Nanobody designs against an Mrr domain-containing protein

The target was a type IV restriction endonuclease Mrr domain-containing protein from Methylococcales, possibly a single domain of it.

Target sequence: MRPSAVRLFRECGIDVHEVYQNINVKRDGEGLELDLLVVNEKDAVAIECKNNLSIDDVNEHLARLDKIKRLMPRYKDNRILGAVAGMIIPDNVATYAIRKGLYVIGQNGDHLELRNESVFVPNVW

Starting nanobody and initial reference, numbered sequentially along the chain: QVQLQESGGGLVQPGGSLRLSCAASGSTSSVYQYGWYRQDPGKGRELVALIIVGVIIKYAGSVKGRFTISRDNAKNTVYLEMSSLKPEDTAVYYCNAQRLIGRRSDEEFWGQGTQVTVSS

Co-folded model of the target and the binder:
Amino acid sequence: MRPSAVRLFRECGIDVHEVYQNINVKRDGEGLELDLLVVNEKDAVAIECKNNLSIDDVNEHLARLDKIKRLMPRYKDNRILGAVAGMIIPDNVATYAIRKGLYVIGQNGDHLELRNESVFVPNVW
Amino acid sequence: QVQLQESGGGLVQPGGSLRLSCAASGSTSSVYQYGWYRQDPGKGRELVALIIVGVIIKYAGSVKGRFTISRDNAKNTVYLEMSSLKPEDTAVYYCNAQRLIGRRSDEEFWGQGTQVTVSS
């Protein structure tokens, strides 16, 4: 159910001129598939959306984040932040993703809700 | 050094509206998060709203649907549009900025605050 998370991001005030969807790139025998990349000045947030977010999904996204600058060198001078989004996010999965330095975005009705506490410091890729 | 200056507070009747501004200056290019917090005397500061990399927004439950945080990148200014104000919104409102200084390390800055009073 990726389309509803993407639509909710857009409706929540994300600058649509800087949102890239369904990115597929291949470079030197490696590939990257990314649901969303939101770019605002020097920062970019790579977002992976799942209906039911799992630990494996988080690990796959972490591996994806490790490859972004190599596969998309146009972003080499950006700060890359990571996020995972889901309609169903078990507490243990949210805790794991937060510990790995990712933003965790859940759905509450028709709205997106950040699961991270205000003291959270994101990892930079 | 990041310096934050709040403005726009004041006295307003219940149901009224206010717009708070937070002008940021100094080394702002590494600021990844701005926020509004509020505080009653003798209590800790509570989160009102965050804006992260200009796009990810979080509101406290008590203000959702009534308050809107936004950022004007050209002016280095963060806004809090407050509507349907209630007496319980009375507080000193503080602007907060967090700047990345390492891979998992940041530095926090606060403004001096602006008083909002909602009273008949």
């Amino acid at each position: 159910m990726r389309p509803s998370a993407v639509r909710l991001f857009r409706e929540c005030g994300i600058d649509v001129h800087e949102v890239y969807q369904n990115i597929n790139v291949k470079r030197d025998g490696e590939g990257l598939e990314l649901d969303l990349l939101v770019v605002n000045e020097k920062d970019a947030v790579a977002i992976e959306c799942k209906n039911n977010l799992s630990i494996d999904d988080v690990n796959e996204h972490l591996a994806r984040l490790d490859k972004i600058k190599r596969l998309m060198p146009r972003y080499k001078d950006n700060r890359i932040l990571g996020a995972v989004a889901g309609m169903i996010i078990p507490d243990n999965v949210a805790t794991y993703a937060i510990r790995k330095g990712l933003y965790v975005i859940g759905q509450n009705g028709d709205h997106l809700e950040l699961r991270n506490e205000s003291v959270f410091v994101p990892n930079v890729w | 050094q990041v310096q934050l200056q709040e403005s726009g507070g004041g006295l307003v009747q219940p149901g009224g509206s206010l717009r708070l501004s937070c002008a940021a200056s100094g080394s702002t290019s590494s600021v990844y998060q701005y926020g509004w917090y509020r505080q009653d005397p003798g209590k800790g500061r509570e989160l009102v709203a965050l804006i992260i990399v200009g796009v990810i927004i979080k509101y406290a439950g008590s203000v959702k649907g009534r308050f809107t945080i936004s950022r004007d990148n050209a002016k280095n200014t963060v806004y809090l549009e407050m509507s349907s104000l209630k007496p319980e919104d009375t507080a000193v409102y503080y602007c907060n900025a967090q700047r990345l200084i390492g891979r998992r390390s940041d530095e926090e800055f606060w403004g001096q605050g602006t008083q909002v009073t909602v009273s008949s």

The structures and effects on binding described here are a prediction model's informed guesses, and none was measured.

The first design carried Q33E in CDR1, where the nanobody's Gln33 only grazed the target's Ser118. It was predicted to bind worse than the reference. The model could not place it on the target with confidence, so there were no new contacts to read. Glutamate has nearly the shape of glutamine, which suggests that the negative charge or the missing hydrogen bond donor was responsible.

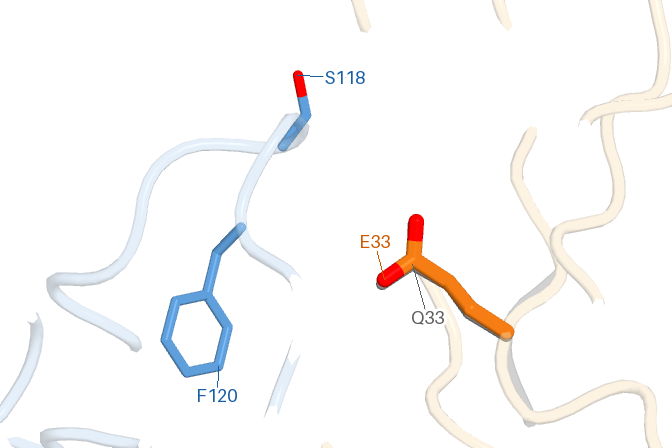
Q33E is overlaid on the reference pose near Ser118 and Phe120, with the old side chain gray, the new one orange and target residues blue. These views use one predicted model apiece and draw its polar contacts as dashes; the text follows the consensus of the predictions, so the two can differ.

V53T changed a CDR2 valine that packed against the target's Asp43 and Val45 and hydrogen bonded through its backbone to Asn40. The result was a predicted loss, with no reliable binding geometry. Threonine trades a methyl group for a hydroxyl, which may be a poor match for the nonpolar surface of Val45.

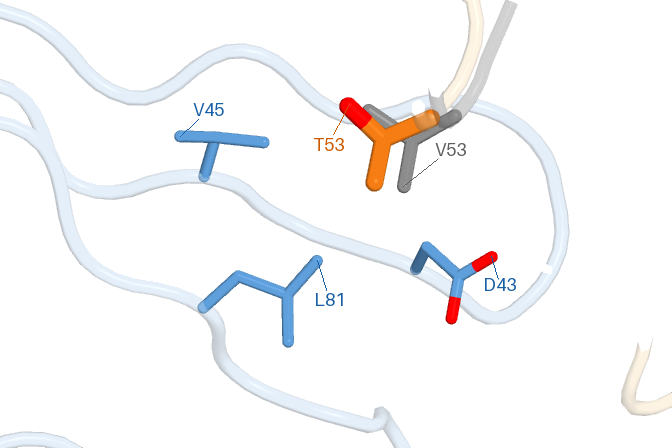
V53T is overlaid on the reference pose beside the target's Asp43, Val45 and Leu81.

S30N+Q98N+R104M spanned CDR1 and CDR3. The nanobody's Ser30 and Gln98 lightly brushed the target's Arg79 and Ser118, respectively, while its Arg104 hydrogen bonded to the backbone of the target's Val121 and lay against Asn123. By the model, this design was less likely to bind, and its placement was uncertain. Methionine cannot reproduce arginine's hydrogen bonding, but the three replacements could not be judged separately.

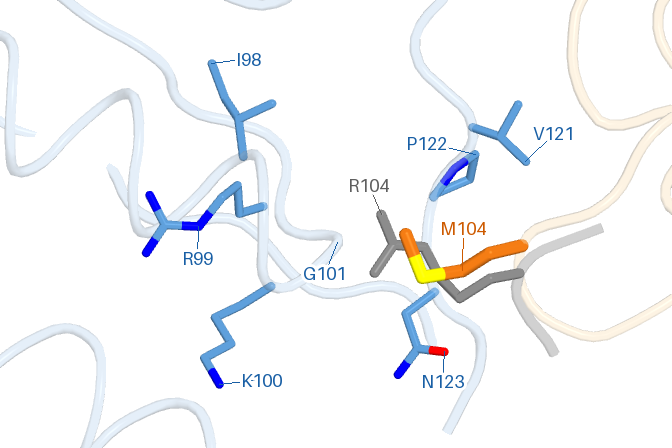
R104M is shown with the target's Ile98 to Gly101 and Val121 to Asn123.

R103F replaced a CDR3 arginine that hydrogen bonded to the target's Asn123 and paired backbone to backbone with Val124. The design was predicted to bind worse and had no dependable pose. Phenylalanine could in principle keep the backbone pairing, but its ring offers nothing polar to Asn123, which may have mattered.

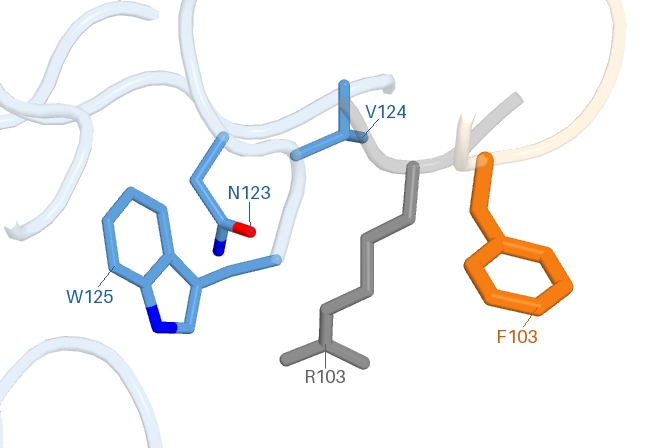
R103F is overlaid on the reference pose next to the target's Asn123, Val124 and Trp125.

Y32F+I56M+R104Y touched all three CDRs. Tyr32 had rested on the target's Pro122, Ile56 on its Leu114, and Arg104 had bonded to the backbone of its Val121. A predicted loss followed, and the model did not settle on a complex. Removing a hydroxyl, making a branched side chain more flexible or exchanging arginine for a ring could each have contributed.

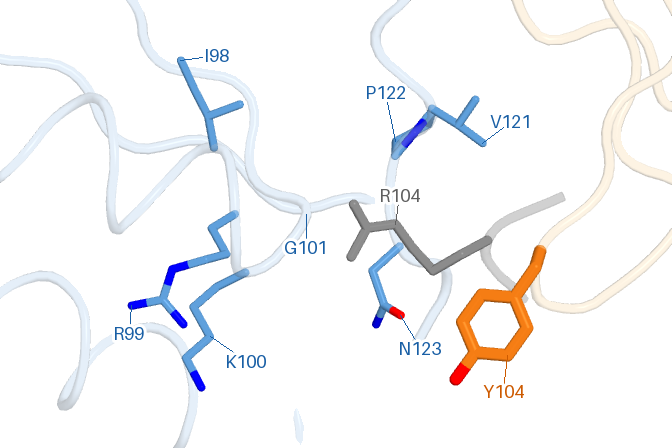
R104Y is overlaid on the reference pose among the target's Ile98 to Gly101 and Val121 to Asn123.

L50I+V53R+R104K altered the CDR2 residues that packed on the target's Ser118 (Leu50) and on its Asp43 and Val45 (Val53), along with the CDR3 arginine beside its Val121. The model rated this design less likely to bind and gave it no trustworthy position. Lysine preserved the charge at 104, but with two other replacements present, this did not test whether charge alone would suffice.

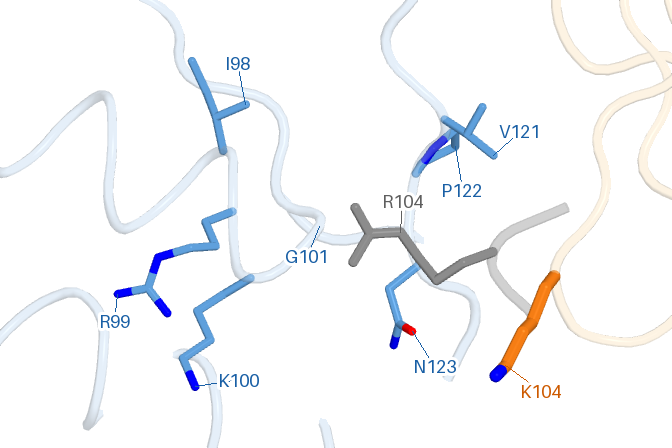
R104K is overlaid on the reference pose, with the target's Ile98 to Gly101 and Val121 to Asn123 drawn.

R104L changed only the nanobody's Arg104, with its bond to the target's Val121 backbone and its packing on Asn123. This design was predicted to bind worse, and its pose was unresolved. Leucine supplies nonpolar bulk but no side-chain donor, so packing alone was probably not enough here.

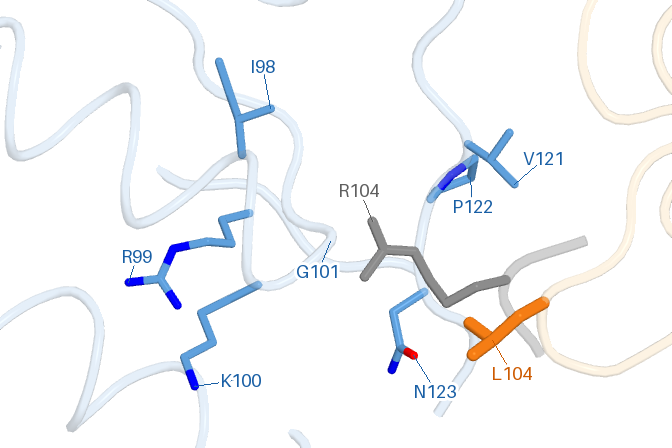
R104L is overlaid on the reference pose near the target's Ile98 to Gly101 and Val121 to Asn123.

R104S put a small polar residue in place of the same arginine, next to the target's Val121 and Asn123. It came out as a predicted loss, again without a credible complex. Serine can donate a hydrogen bond but is probably too short to reach the backbone that arginine bonded to.

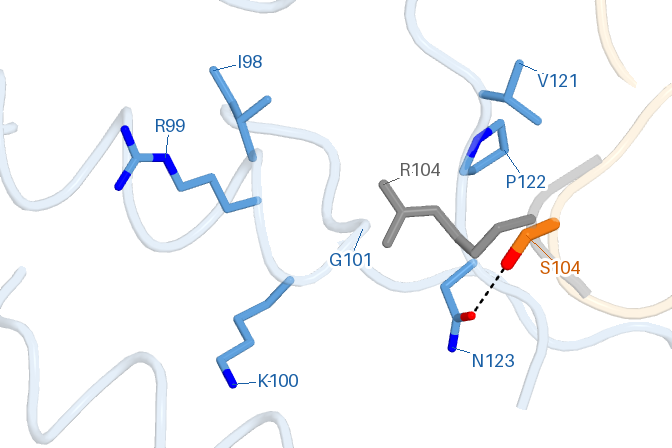
R104S is shown alongside the target's Ile98 to Gly101 and Val121 to Asn123.

I52Y introduced an aromatic ring in CDR2, where Ile52 packed against the target's Tyr103. Binding was predicted to be worse, and the model was unsure where the nanobody sat. The longer, rigid tyrosine may not have fitted a space that suited isoleucine.

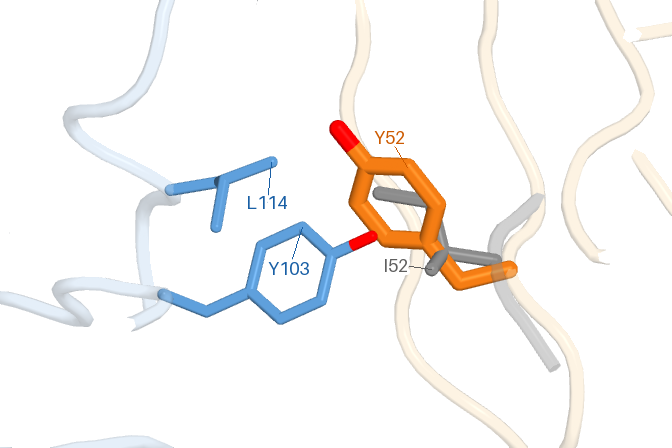
I52Y is overlaid on the reference pose by the target's Tyr103 and Leu114.

L100Y replaced the CDR3 leucine that lay against the target's Arg79 and Val124. The design was less likely to bind, by the model, and yielded no firm pose. Tyrosine can stack on arginine, but its size or its hydroxyl may have been hard to accommodate beside the valine.

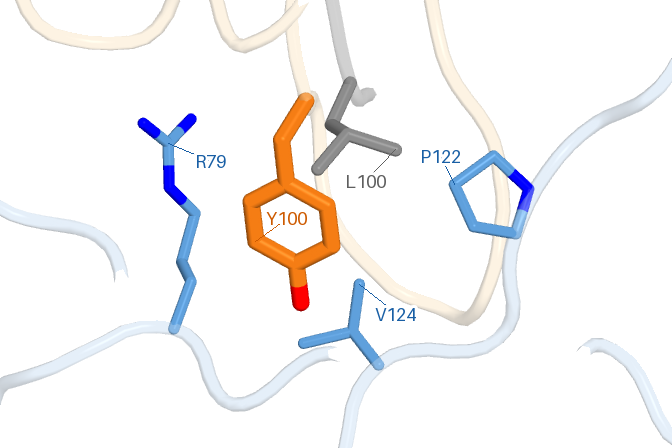
L100Y is shown with the target's Arg79, Pro122 and Val124.

V31I added a carbon to the nanobody's Val31, a CDR1 residue with no consistent contact with the target. The outcome was a predicted loss, with the complex poorly defined. Contacts did not explain this, although an effect on the shape of the loop is possible.

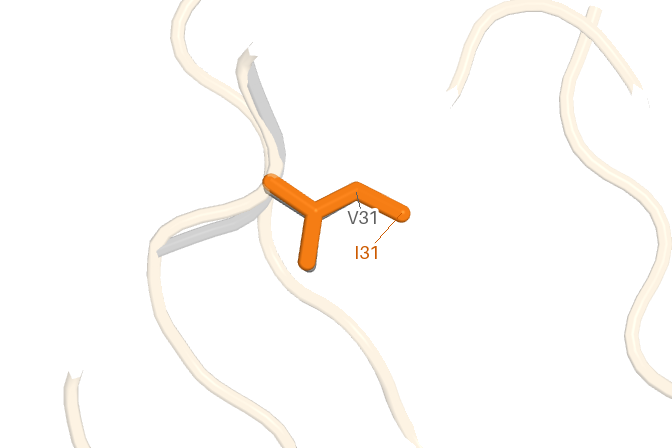
V31I is overlaid on the reference pose, with no target residue close enough to draw.

V53R, on its own, replaced the CDR2 valine that sat on the target's Asp43 and Val45. It was predicted to bind worse and could not be placed reliably. Arginine might have paired with Asp43, but it is much larger than valine and the target's Arg79 was nearby. Together with V53T, this suggested a site suited to a compact nonpolar side chain.

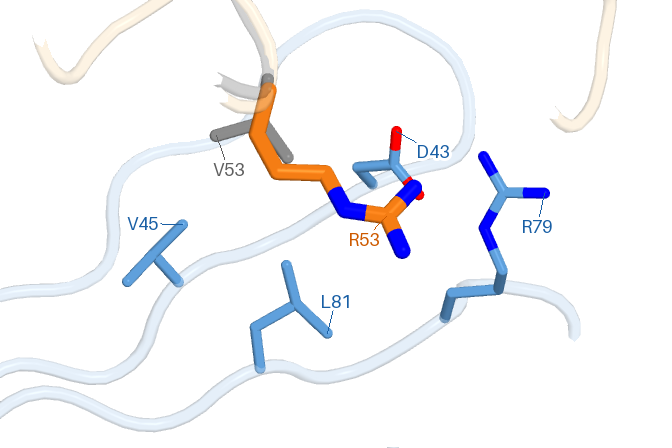
V53R is overlaid on the reference pose among the target's Asp43, Val45, Arg79 and Leu81.

K58F replaced a CDR2 lysine that hydrogen bonded to the backbone of the target's Leu114 and Asn116 and packed on Leu114. The design was predicted to bind better and became the reference. Phe58 lay across the target's Ile105, Leu112, Glu113 and Leu114, and covering this largely hydrophobic strand surface probably outweighed the lost hydrogen bonds.

Other contacts adjusted as well. The nanobody's Gln33 gained a hydrogen bond to the target's Tyr103, its Val55 reached Asp15, and its Arg103 added a bond to the Val124 backbone. Its Leu50 and Ile56 no longer packed on the target's Ser118 and Leu114, respectively.

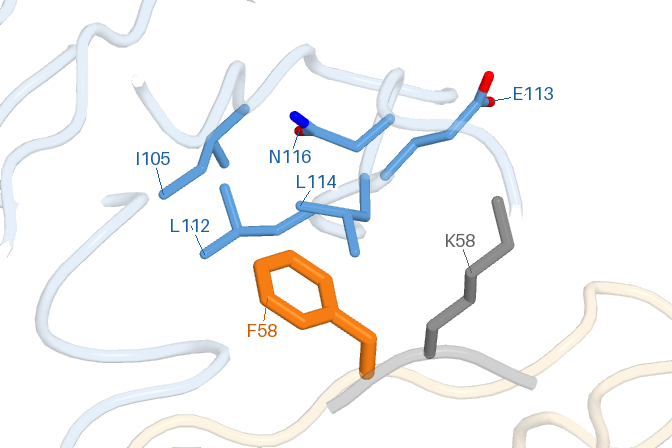
K58F is shown against the target's Ile105, Leu112, Glu113, Leu114 and Asn116.

Q98R was made in CDR3 of the K58F reference, where Gln98 had no persistent target contact. This was a predicted gain, and the replacement was carried forward. Arg98 hydrogen bonded to the backbone of the target's Ser118, presumably because the longer side chain could span a gap that glutamine could not. The nanobody's Arg103 gave up its recently added bond to the target's Val124 but kept the backbone pairing.

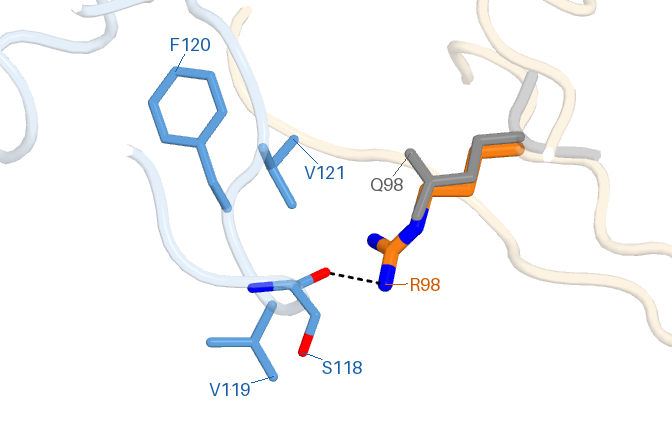
Q98R is shown beside the target's Ser118, Val119, Phe120 and Val121.

R104Y was tested singly on the K58F+Q98R reference. Here the nanobody's Arg104 hydrogen bonded to the backbone of the target's Ile98, Arg99 and Val121 and packed on Gly101 and Asn123. The design was predicted to bind much worse. Tyr104 packed on and hydrogen bonded to Asn123 but made none of those backbone bonds. The bond from the nanobody's Gln33 to the target's Tyr103 also disappeared, as did the pairing of its Arg103 with the target's Val124.

The target's Ile98 and Arg99 lie at the end of a helix, where exposed carbonyls suit a positive group with several donors. Arginine probably tied that helix end to the Val121 loop, which would fit the predicted losses in every design that replaced it.

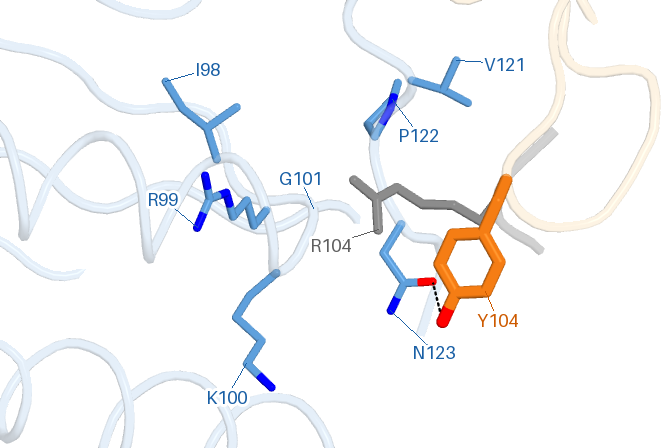
R104Y is shown between the target's Ile98 to Gly101 and Val121 to Asn123.

S29K changed a CDR1 serine whose backbone hydrogen bonded to the target's Arg79. Predicted binding was essentially unchanged, and the reference was kept. Lys29 made the same backbone bond and nothing new, so the side chain seemed to matter little.

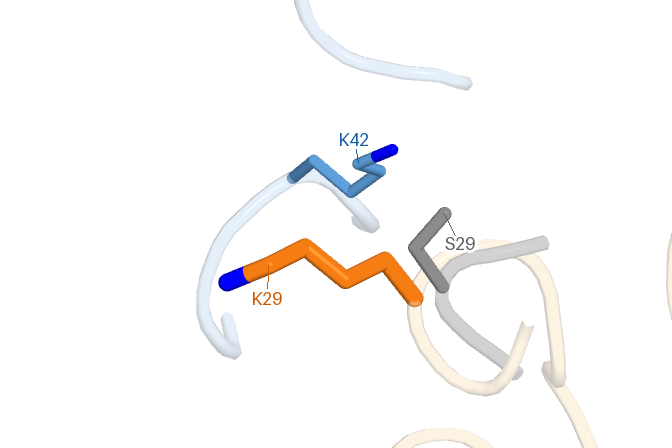
S29K is shown near the target's Lys42.

T28V+S30D+I101T combined two CDR1 replacements with one in CDR3. The nanobody's Thr28 and Ile101 had no regular target contacts, and Ser30 just skimmed the target's Arg79. By the model, the design was more likely to bind, and it became the reference. Asp30 formed salt bridges with the target's Lys42 and Arg79, while Val28 and Thr101 still made no lasting contact. Charge pairing is a plausible explanation, but no design isolated S30D, so the predicted gain belongs to the set.

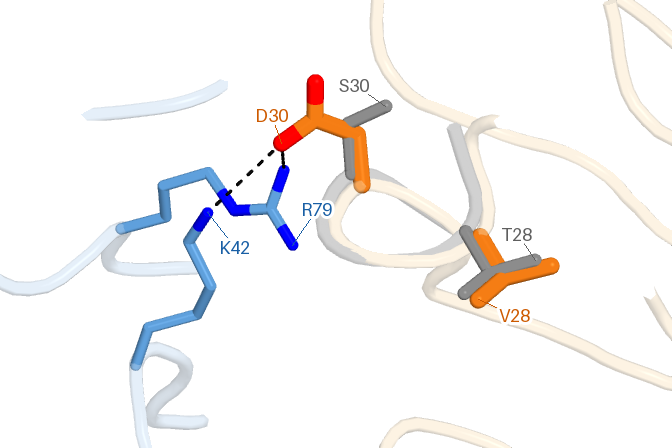
S30D and T28V are shown with the target's Lys42 and Arg79.

Q33E was then made on this reference, in which the nanobody's Gln33 hydrogen bonded to the target's Tyr103. The result was a large predicted loss. Glu33 held no stable contact, and the nanobody shifted on the target. Since the same replacement also scored a predicted loss before that bond existed, an unpaired negative charge may have been a problem in addition to the missing bond.

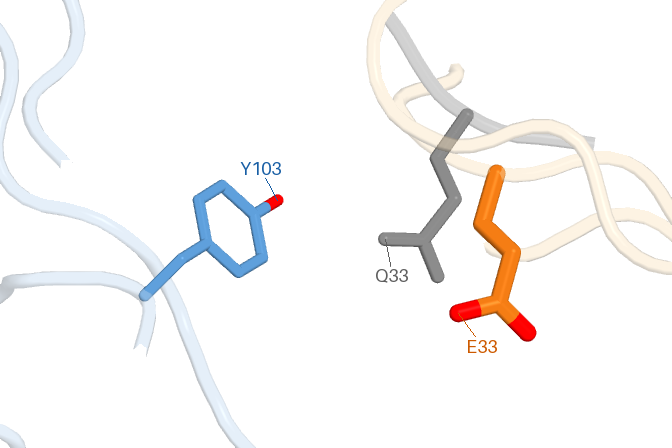
Q33E is shown next to the target's Tyr103.

The best design overall carried T28V+S30D+K58F+Q98R+I101T. It was predicted to bind far better than the starting nanobody, and the model was confident of its interface.

Final sequence: QVQLQESGGGLVQPGGSLRLSCAASGSVSDVYQYGWYRQDPGKGRELVALIIVGVIIFYAGSVKGRFTISRDNAKNTVYLEMSSLKPEDTAVYYCNARRLTGRRSDEEFWGQGTQVTVSS

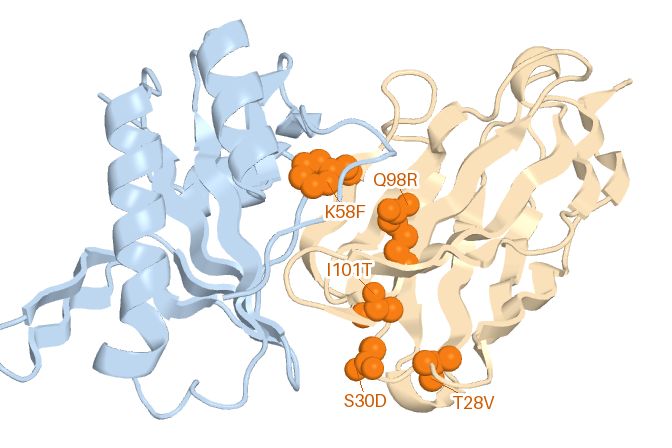
The final complex is shown with the target pale blue, the nanobody pale orange and the side chains that differ from the start as orange spheres.

Against this target, the predictions favored a hydrophobic CDR2 lying on the strands. That meant phenylalanine at nanobody position 58 over the target's Ile105 and Leu112 to Leu114, isoleucine at 52 against Tyr103, and valine at 53 against Asp43 and Val45. The nanobody's Val55 and Ile56 added packing on the target's Val38, though neither was tested alone.

In CDR3, the predictions favored arginine at 104 to bond to the target's backbone at Ile98, Arg99 and Val121, arginine at 103 alongside Val124, and leucine at 100 against Arg79 and Val124. Arginine at 98 was also preferred, although its bond to the target's Ser118 was not among the final design's steady contacts. In CDR1, they favored a neutral glutamine at 33 facing the target's Tyr103 and, less certainly, aspartate at 30 facing Lys42 and Arg79, with Tyr32 retained on Pro122.

The changes to avoid, by the model, were a negative charge at nanobody position 33, polar or long side chains at 53, tyrosine at 52 or 100, phenylalanine at 103, isoleucine at 31, and any of the tested substitutes for Arg104.